The target is an SbsA Ig-like domain-containing protein from a Gammaproteobacteria bacterium: MRCHSGAGAPQGLQLDAAHSYALLVGVPSNEEPSLLRVKPGFPDSSYIVLKLEGSSGIVGAQMPFGGPPLPQSTIDVIRQWISDGAASGPMAGAAAARFAVTATFPEGEALVAPPLARIVVAFSHELDASLINDTTVHLERLGSGAPEPAGALSLRLAEGNPRALLIIPRGTLAAGSYRLTLRGSGGGALADVNARALGSDYVSEFIVDITP

The starting design is a 63-residue minibinder: SLSLPELIQEGLAYLVLYWERLDEEDGELSEEEREFYREQFLIYYMMLRARIRAEEAADDDDQ

This is the structural model for those sequences.
């Protein structure tokens, strides 16, 4: 059964934590039915780890298909989660009462290599898309003078994931320091679909560095 | 906010939905559905990477 979010989920394919967990943990892989996708306590016997690491015995290609393998440091975090028992995240009883930014990429004070094709902001609740515009979402390049707009952006919710804002530069971001500002207070400030505002501005600064 | 386990399990679920149907010749997933799952995985993966890099920076400060 597919999980549907509210308005703004045109594909009807968005998963929540409970459905995501149920698809992974203790479930035989379709590709290799003798192995579970995630076997709690046993990362080396979890098919998802074999696929990510390109281990012998996988069916088909190492994942992600068509791209470079995930860094081992990322895979190790997944391995540790499995080793610790593959616990589900907190159930929604502690769903935040307030609307907030929960994660960004780049993170605050991150140094990222070009090209930076997109910036991602995750929220605790579904973002009201009607509030997304050049006034509520700014990206500025920092320099010796006043901050300047970083250039044209495409702003949208991720398809089928209305908790994720995608900020897509239309041109290449030059090397330099950048500031992302999400307006969180005042009329027209970013809010969720139940009109809960962020409450204060969210500010994140990061560096794009061209390194030969 | 999503906890680290939630980021992992939600991202991996979308990746599994993408890859487990990548080689199916009967077309149980449309091209649009495959791209949707791939996009969702990339979003969660980028957020997971951001969380890991933040934790690595904090560990360097604790030495």
């Amino acid at each position: 059964m597919r999980c549907h979010s509210g308005a703004g989920a045109p594909q009807g394919l968005q998963l929540d934590a409970a459905h995501s967990y149920a698809l992974l943990v203790g479930v035989p892989s379709n590709e290799e039915p003798s192995l579970l996708r995630v076997k709690p306590g046993f990362p080396d016997s979890s098919y998802i780890v074999l696929k990510l690491e390109g281990s012998s015995g996988i069916v088909g290609a190492q994942m992600p298909f068509g791209g470079p393998p995930l860094p081992q440091s990322t895979i190790d975090v997944i391995r540790q989660w499995i080793s610790d028992g593959a616990a589900s995240g907190p159930m929604a009883g502690a769903a935040a009462a307030r609307f907030a930014v929960t994660a960004t990429f780049p993170e605050g004070e991150a140094l990222v290599a070009p090209p930076l094709a997109r910036i991602v902001v995750a929220f605790s609740h579904e973002l009201d898309a009607s509030l997304i515009n050049d006034t509520t979402v700014h990206l500025e390049r920092l320099g010796s003078g006043a901050p300047e707009p970083a250039g044209a952006l495409s702003l949208r919710l991720a398809e089928g994931n209305p908790r994720a804002l995608l900020i897509i530069p239309r041109g290449t971001l030059a090397a330099g320091s950048y500031r992302l500002t999400l307006r969180g207070s005042g009329g027209g400030a970013l809010a969720d679909v139940n009109a809960r505002a962020l409450g204060s501005d969210y500010v994140s600064e990061f560096i794009v560095d061209i390194t030969p | 906010s999503l906890s680290l386990p939630e980021l992992i399990q939600e991202g991996l679920a979308y990746l599994v939905l993408y890859w487990e149907r990548l080689d199916e010749e009967d077309g149980e997933l449309s091209e649009e559905e495959r791209e949707f799952y791939r996009e969702q995985f990339l979003i969660y993966y980028m957020m997971l990477r951001a969380r890991i890099r933040a934790e690595e920076a904090a560990d360097d400060d604790d030495q």

The binder's first helix lies along a largely hydrophobic target surface that includes Tyr21, Leu24, Ile48, Ile78 and Trp81. Its second helix reaches target Leu13, the loop around Glu159 and strand residues such as Val120 and Ala122. All structures and binding outcomes here are computed by a model, not measured. Each candidate is compared with the baseline, the best design so far.

Binder Glu20, just past the first helix, forms a salt bridge with target Arg37, hydrogen bonds with Ser29 and Asn30, and touches Glu31. Does E20K leave predicted binding better or worse? Neither; it looks about equal, and the baseline stays. The lysine finds no stable partner, which suggests that these polar contacts add little net benefit, perhaps because water competes for them.

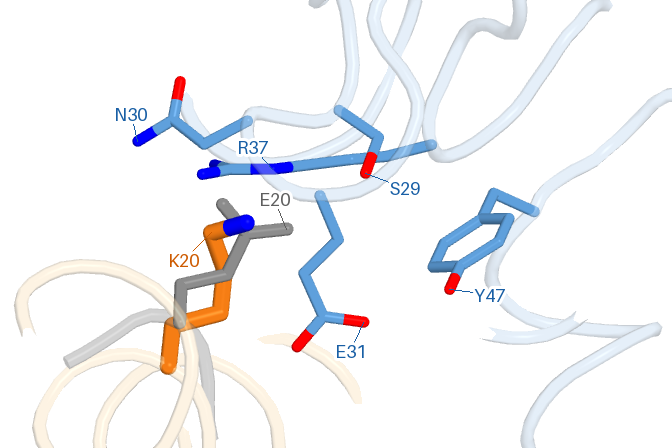
E20K beside target Ser29, Asn30, Glu31 and Arg37, with the old side chain gray, the new one orange and target residues blue. In every panel, a dashed line is a polar contact in that particular model; some don't hold up in repeat predictions, and the text doesn't count them.

At the binder's tip, Ser1 only grazes target Thr102 and Ser124. Is binding better after S1H, or not? Not better; the prediction is essentially unchanged, and serine stays. His1 forms a hydrogen bond with Ser124, but between the two backbones, so it does not require a histidine ring.

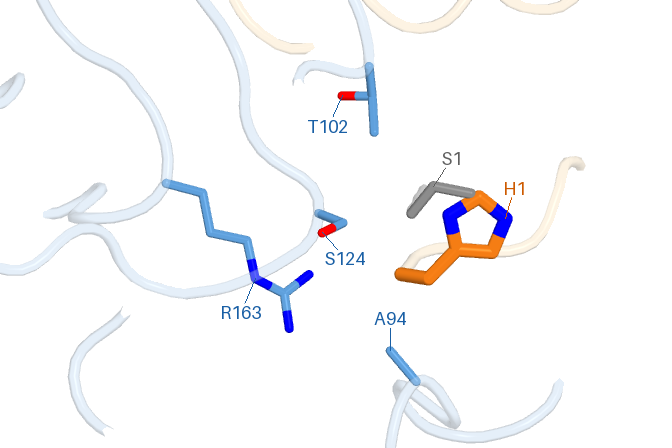
S1H near target Thr102, Ser124 and Arg163.

In the first helix, binder Gln9 rests against target Tyr21 and Trp81 and hydrogen bonds to the Ala17 backbone. Is Q9H a gain or a loss? A predicted gain, and it becomes the baseline. His9 keeps both aromatic neighbors, lies against Ala17 and Ser88, and hydrogen bonds to Ser20 and the Ser88 backbone. A flat ring with polar nitrogens probably suits a pocket that mixes aromatic walls with hydrogen-bond partners.

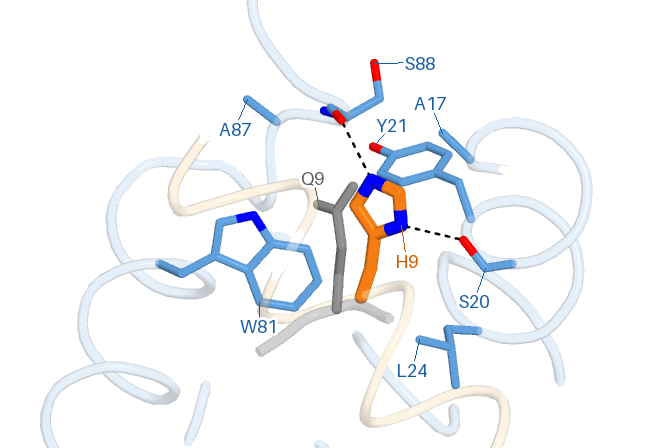
Q9H among target Ala17, Ser20, Tyr21, Trp81 and Ser88.

With binder His9 now seated by target Ser20, Tyr21 and Trp81, how does binding shift, if at all, with H9N? The prediction shifts downward, so histidine stays. Asparagine retains Trp81 and the Ser88 backbone bond but loses Ala17, Ser20 and Tyr21. It appears too small to span the pocket.

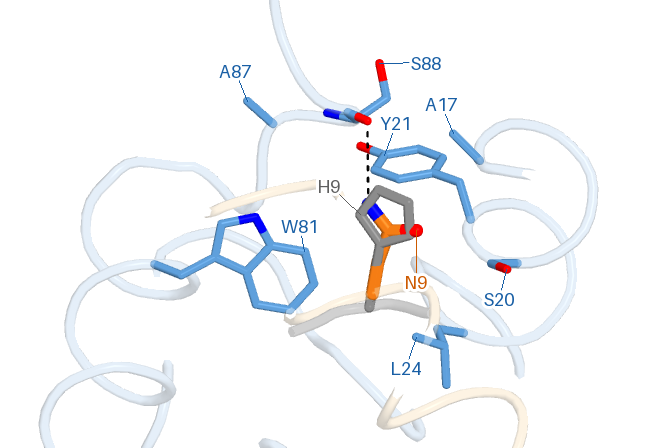
H9N among target Ser20, Tyr21, Trp81 and Ser88.

Binder Leu2, ahead of the first helix, leans on target Arg163. Does L2Y make binding stronger or weaker? Neither, in the model, and leucine stays. Tyrosine leans on the same arginine and finds no further partner, so the ring seems to offer nothing extra.

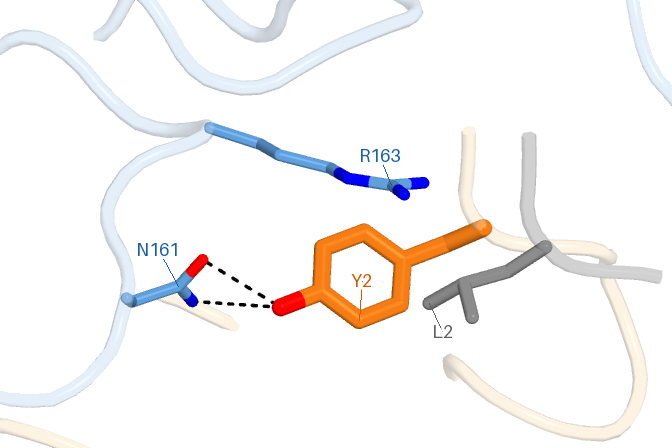
L2Y beside target Asn161 and Arg163.

At the end of the first helix, binder Trp19 hydrogen bonds to target Glu31 and contacts Lys51, Ala61, Met63 and Phe65. Is binding better after W19E? Better, yes, by prediction, and the change joins Q9H in the baseline. Glu19 lies along Met63, Pro64 and Phe65 and hydrogen bonds to the Phe65 backbone, while binder Phe36 and Tyr37 pick up target Gly12. A carboxylate can accept a bond from a backbone NH, which may suit this loop better than a bulky ring does.

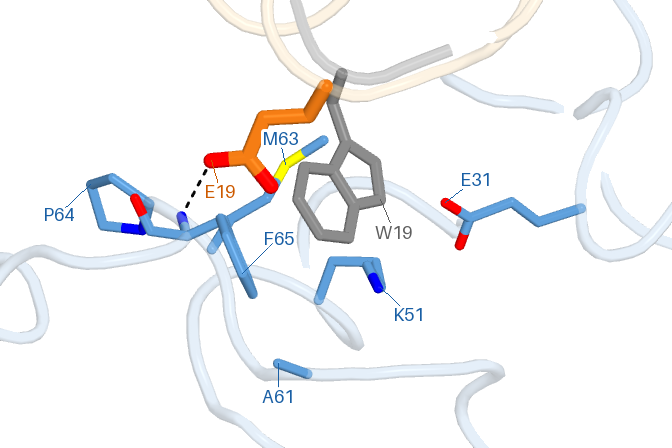
W19E near target Glu31, Met63, Pro64 and Phe65.

Early in the second helix, binder Glu32 just brushes target Gln11. Is E32R a gain or a loss? Seemingly neither; the model calls it a wash, and glutamate stays. Arginine forms a salt bridge with target Glu159, but binder Phe36 and Tyr37 lose Gly12. The bridge may be worth little, or the losses may offset it.

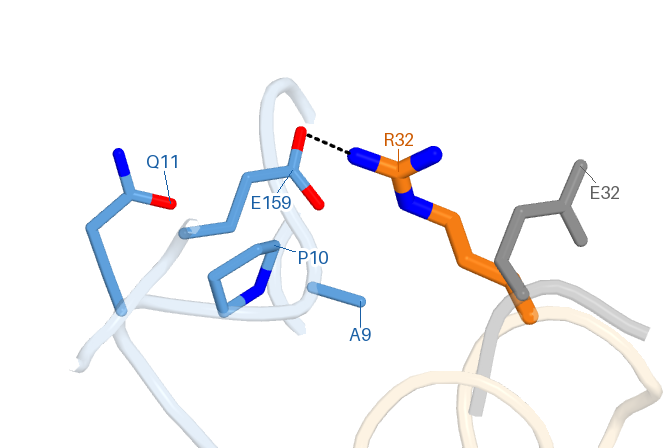
E32R near target Gln11 and Glu159.

Binder Leu15, in the first helix, nestles against target Met63 and Pro64. How does binding shift with L15A? Downward, in the prediction, so leucine stays. Alanine loses Pro64 and hardly reaches Met63. Despite some new contacts elsewhere, poorer coverage of this hydrophobic patch is the likely cost.

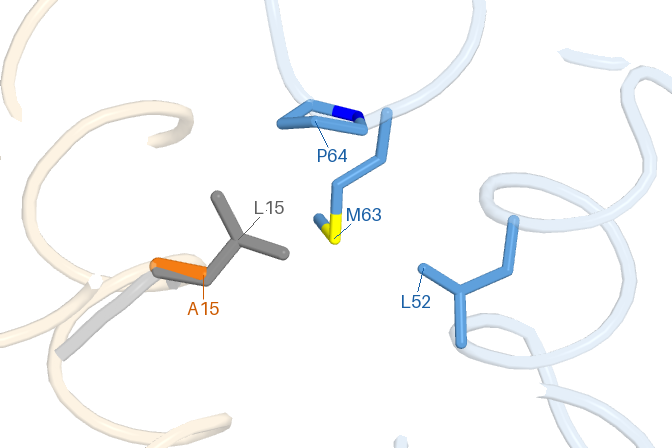
L15A facing target Leu52, Met63 and Pro64.

Binder His9 still spans the pocket from target Ser20 and Tyr21 to Trp81 and Ser88. Does H9N leave binding better or worse now that the baseline carries Glu19? Worse again, the model predicts, and histidine stays. Asparagine touches Trp81 and this time bonds to the Ala87 backbone, but still misses Ala17, Ser20 and Tyr21. A backbone bond apparently cannot replace the ring's wider fit.

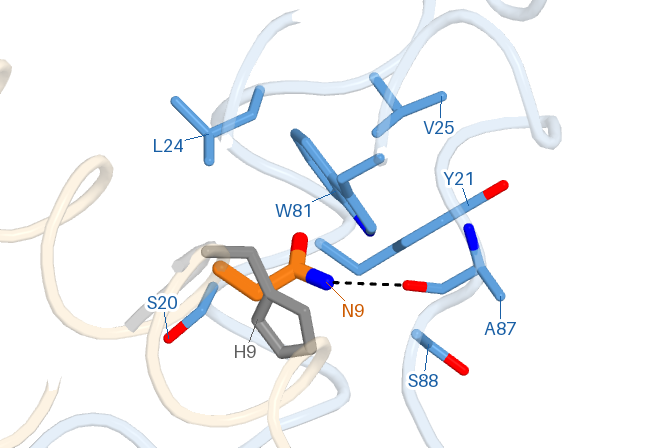
H9N among target Tyr21, Trp81, Ala87 and Ser88.

In the first helix, binder Tyr14 rests on target Leu15 and hydrogen bonds to its backbone. Is binding better after Y14W, or not? It is predicted to be worse, so tyrosine stays. Tryptophan touches Gly12 and Leu15 but lacks the hydrogen bond, and binder Gln40 loses its bond to target Asn161. The tyrosine hydroxyl probably matters more than added ring surface.

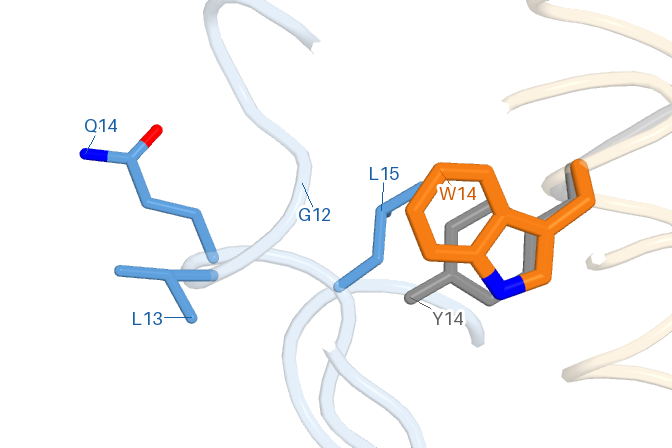
Y14W beside target Gly12, Leu13, Gln14 and Leu15.

From the second helix, binder Tyr37 covers target Gly12 and Leu13 and hydrogen bonds to the Leu13 backbone. Is Y37S a gain or a loss? A loss, as modelled, and tyrosine stays. Serine makes no lasting contact with the target. It has a hydroxyl too, but presumably needs the ring's reach and surface to engage this loop.

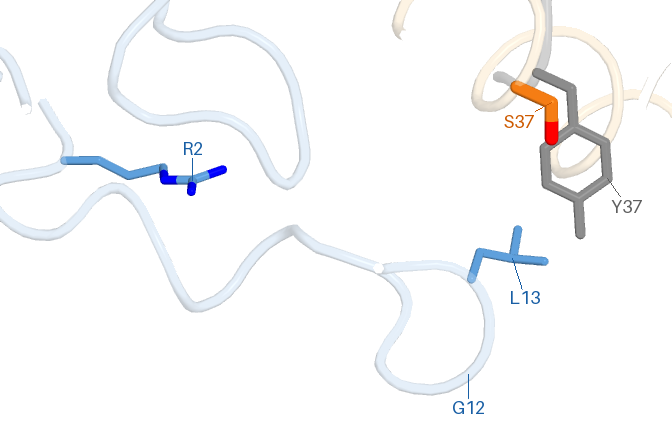
Y37S near target Arg2, Gly12 and Leu13.

Back at binder Leu15, against target Met63 and Pro64, how does binding shift with L15I? The predicted shift is downward, so leucine stays. Isoleucine keeps Met63 but loses Pro64. Binder Glu19 also loses Pro64 and sits close to the like-charged target Glu31. Since alanine misses Pro64 too, the patch seems to need leucine's shape as well as its hydrophobicity.

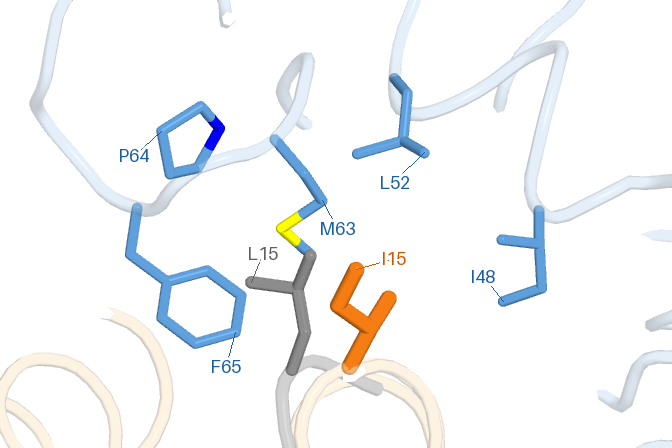
L15I facing target Met63, Pro64 and Phe65.

Binder Ser3, just before the first helix, sits against target Pro90. Does S3H leave binding better or worse? Worse, by the model's estimate, and serine stays. Histidine only skims Pro90, and binder Ser1, Leu2 and Ile43 lose target Ser124, Arg163 and Ala164, respectively. Serine often caps the start of a helix, so replacing it may unsettle this end of the binder.

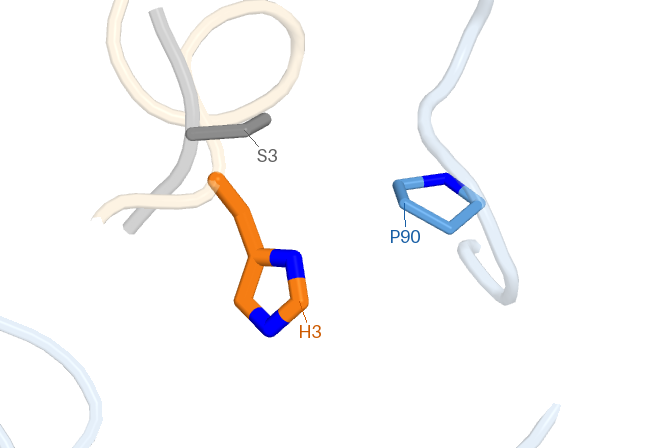
S3H beside target Pro90, with the old binder laid onto the new pose.

Binder Leu4 begins the first helix and touches target Val77. Is binding better after L4M? Not better; predicted binding is about the same, and leucine stays. Methionine makes the same contact, suggesting that either hydrophobic side chain serves.

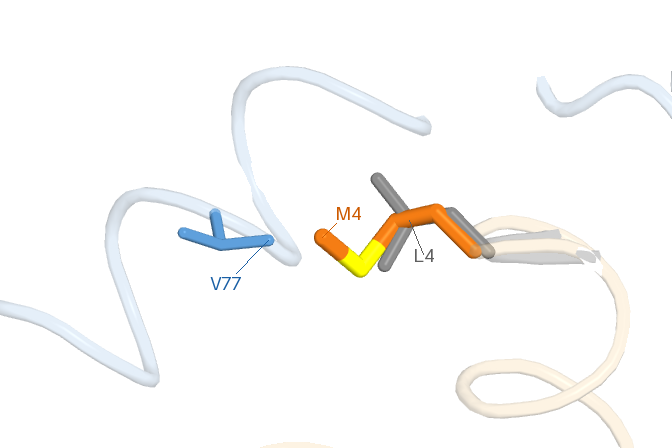
L4M beside target Val77.

In the first helix, binder Glu10 lies against target Ala17 and Ser20. Is E10Y a gain or a loss? A computed gain, and it enters the baseline. Tyrosine keeps both neighbors, extends over target Leu15 and Asp16, and hydrogen bonds to the Ala17 backbone. The ring probably covers this surface more fully, and removing a negative charge near Asp16 may also help.

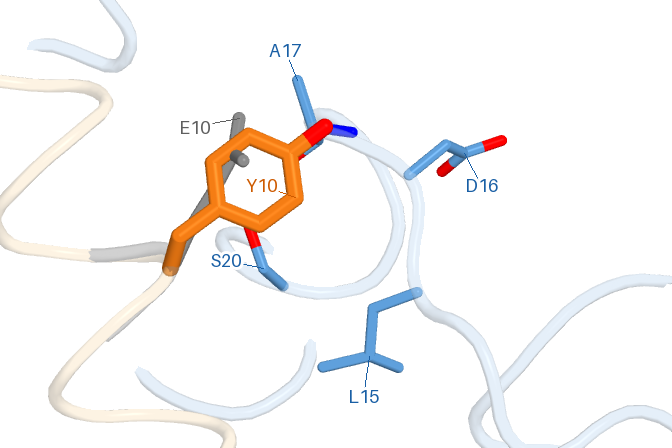
E10Y against target Leu15, Asp16, Ala17 and Ser20.

The best design overall carries Q9H/E10Y/W19E. It has a confidently modelled interface and is predicted to bind far better than the start: SLSLPELIHYGLAYLVLYEERLDEEDGELSEEEREFYREQFLIYYMMLRARIRAEEAADDDDQ

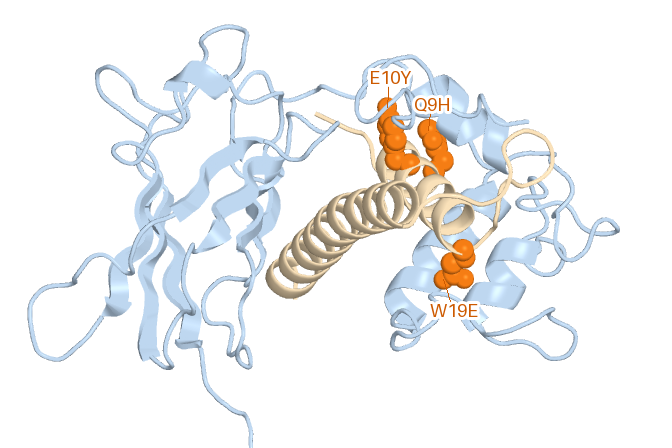
The whole final complex, with the target pale blue, the binder pale orange and the side chains that differ from the start as orange spheres.

For this target, the predictions favor rings that combine surface contact with hydrogen bonding: binder His9 by target Tyr21 and Trp81, and tyrosines at binder positions 10, 14 and 37 along the target's Gly12 to Ser20 stretch. They also favor binder Leu15 against target Met63 and Pro64, Glu19 at the target's Phe65 backbone, and Ser3 beside target Pro90. Binder Ile8, Leu12 and Met46 supply further hydrophobic contact, though none is varied here.

Binder positions 1, 2, 4, 20 and 32 tolerate the changes tried, and neither losing a salt bridge at 20 nor adding one at 32 makes a clear predicted difference. The predictions argue against shrinking the side chains at 9, 15 or 37, and against isoleucine at 15, histidine at 3 and tryptophan at 14 or 19.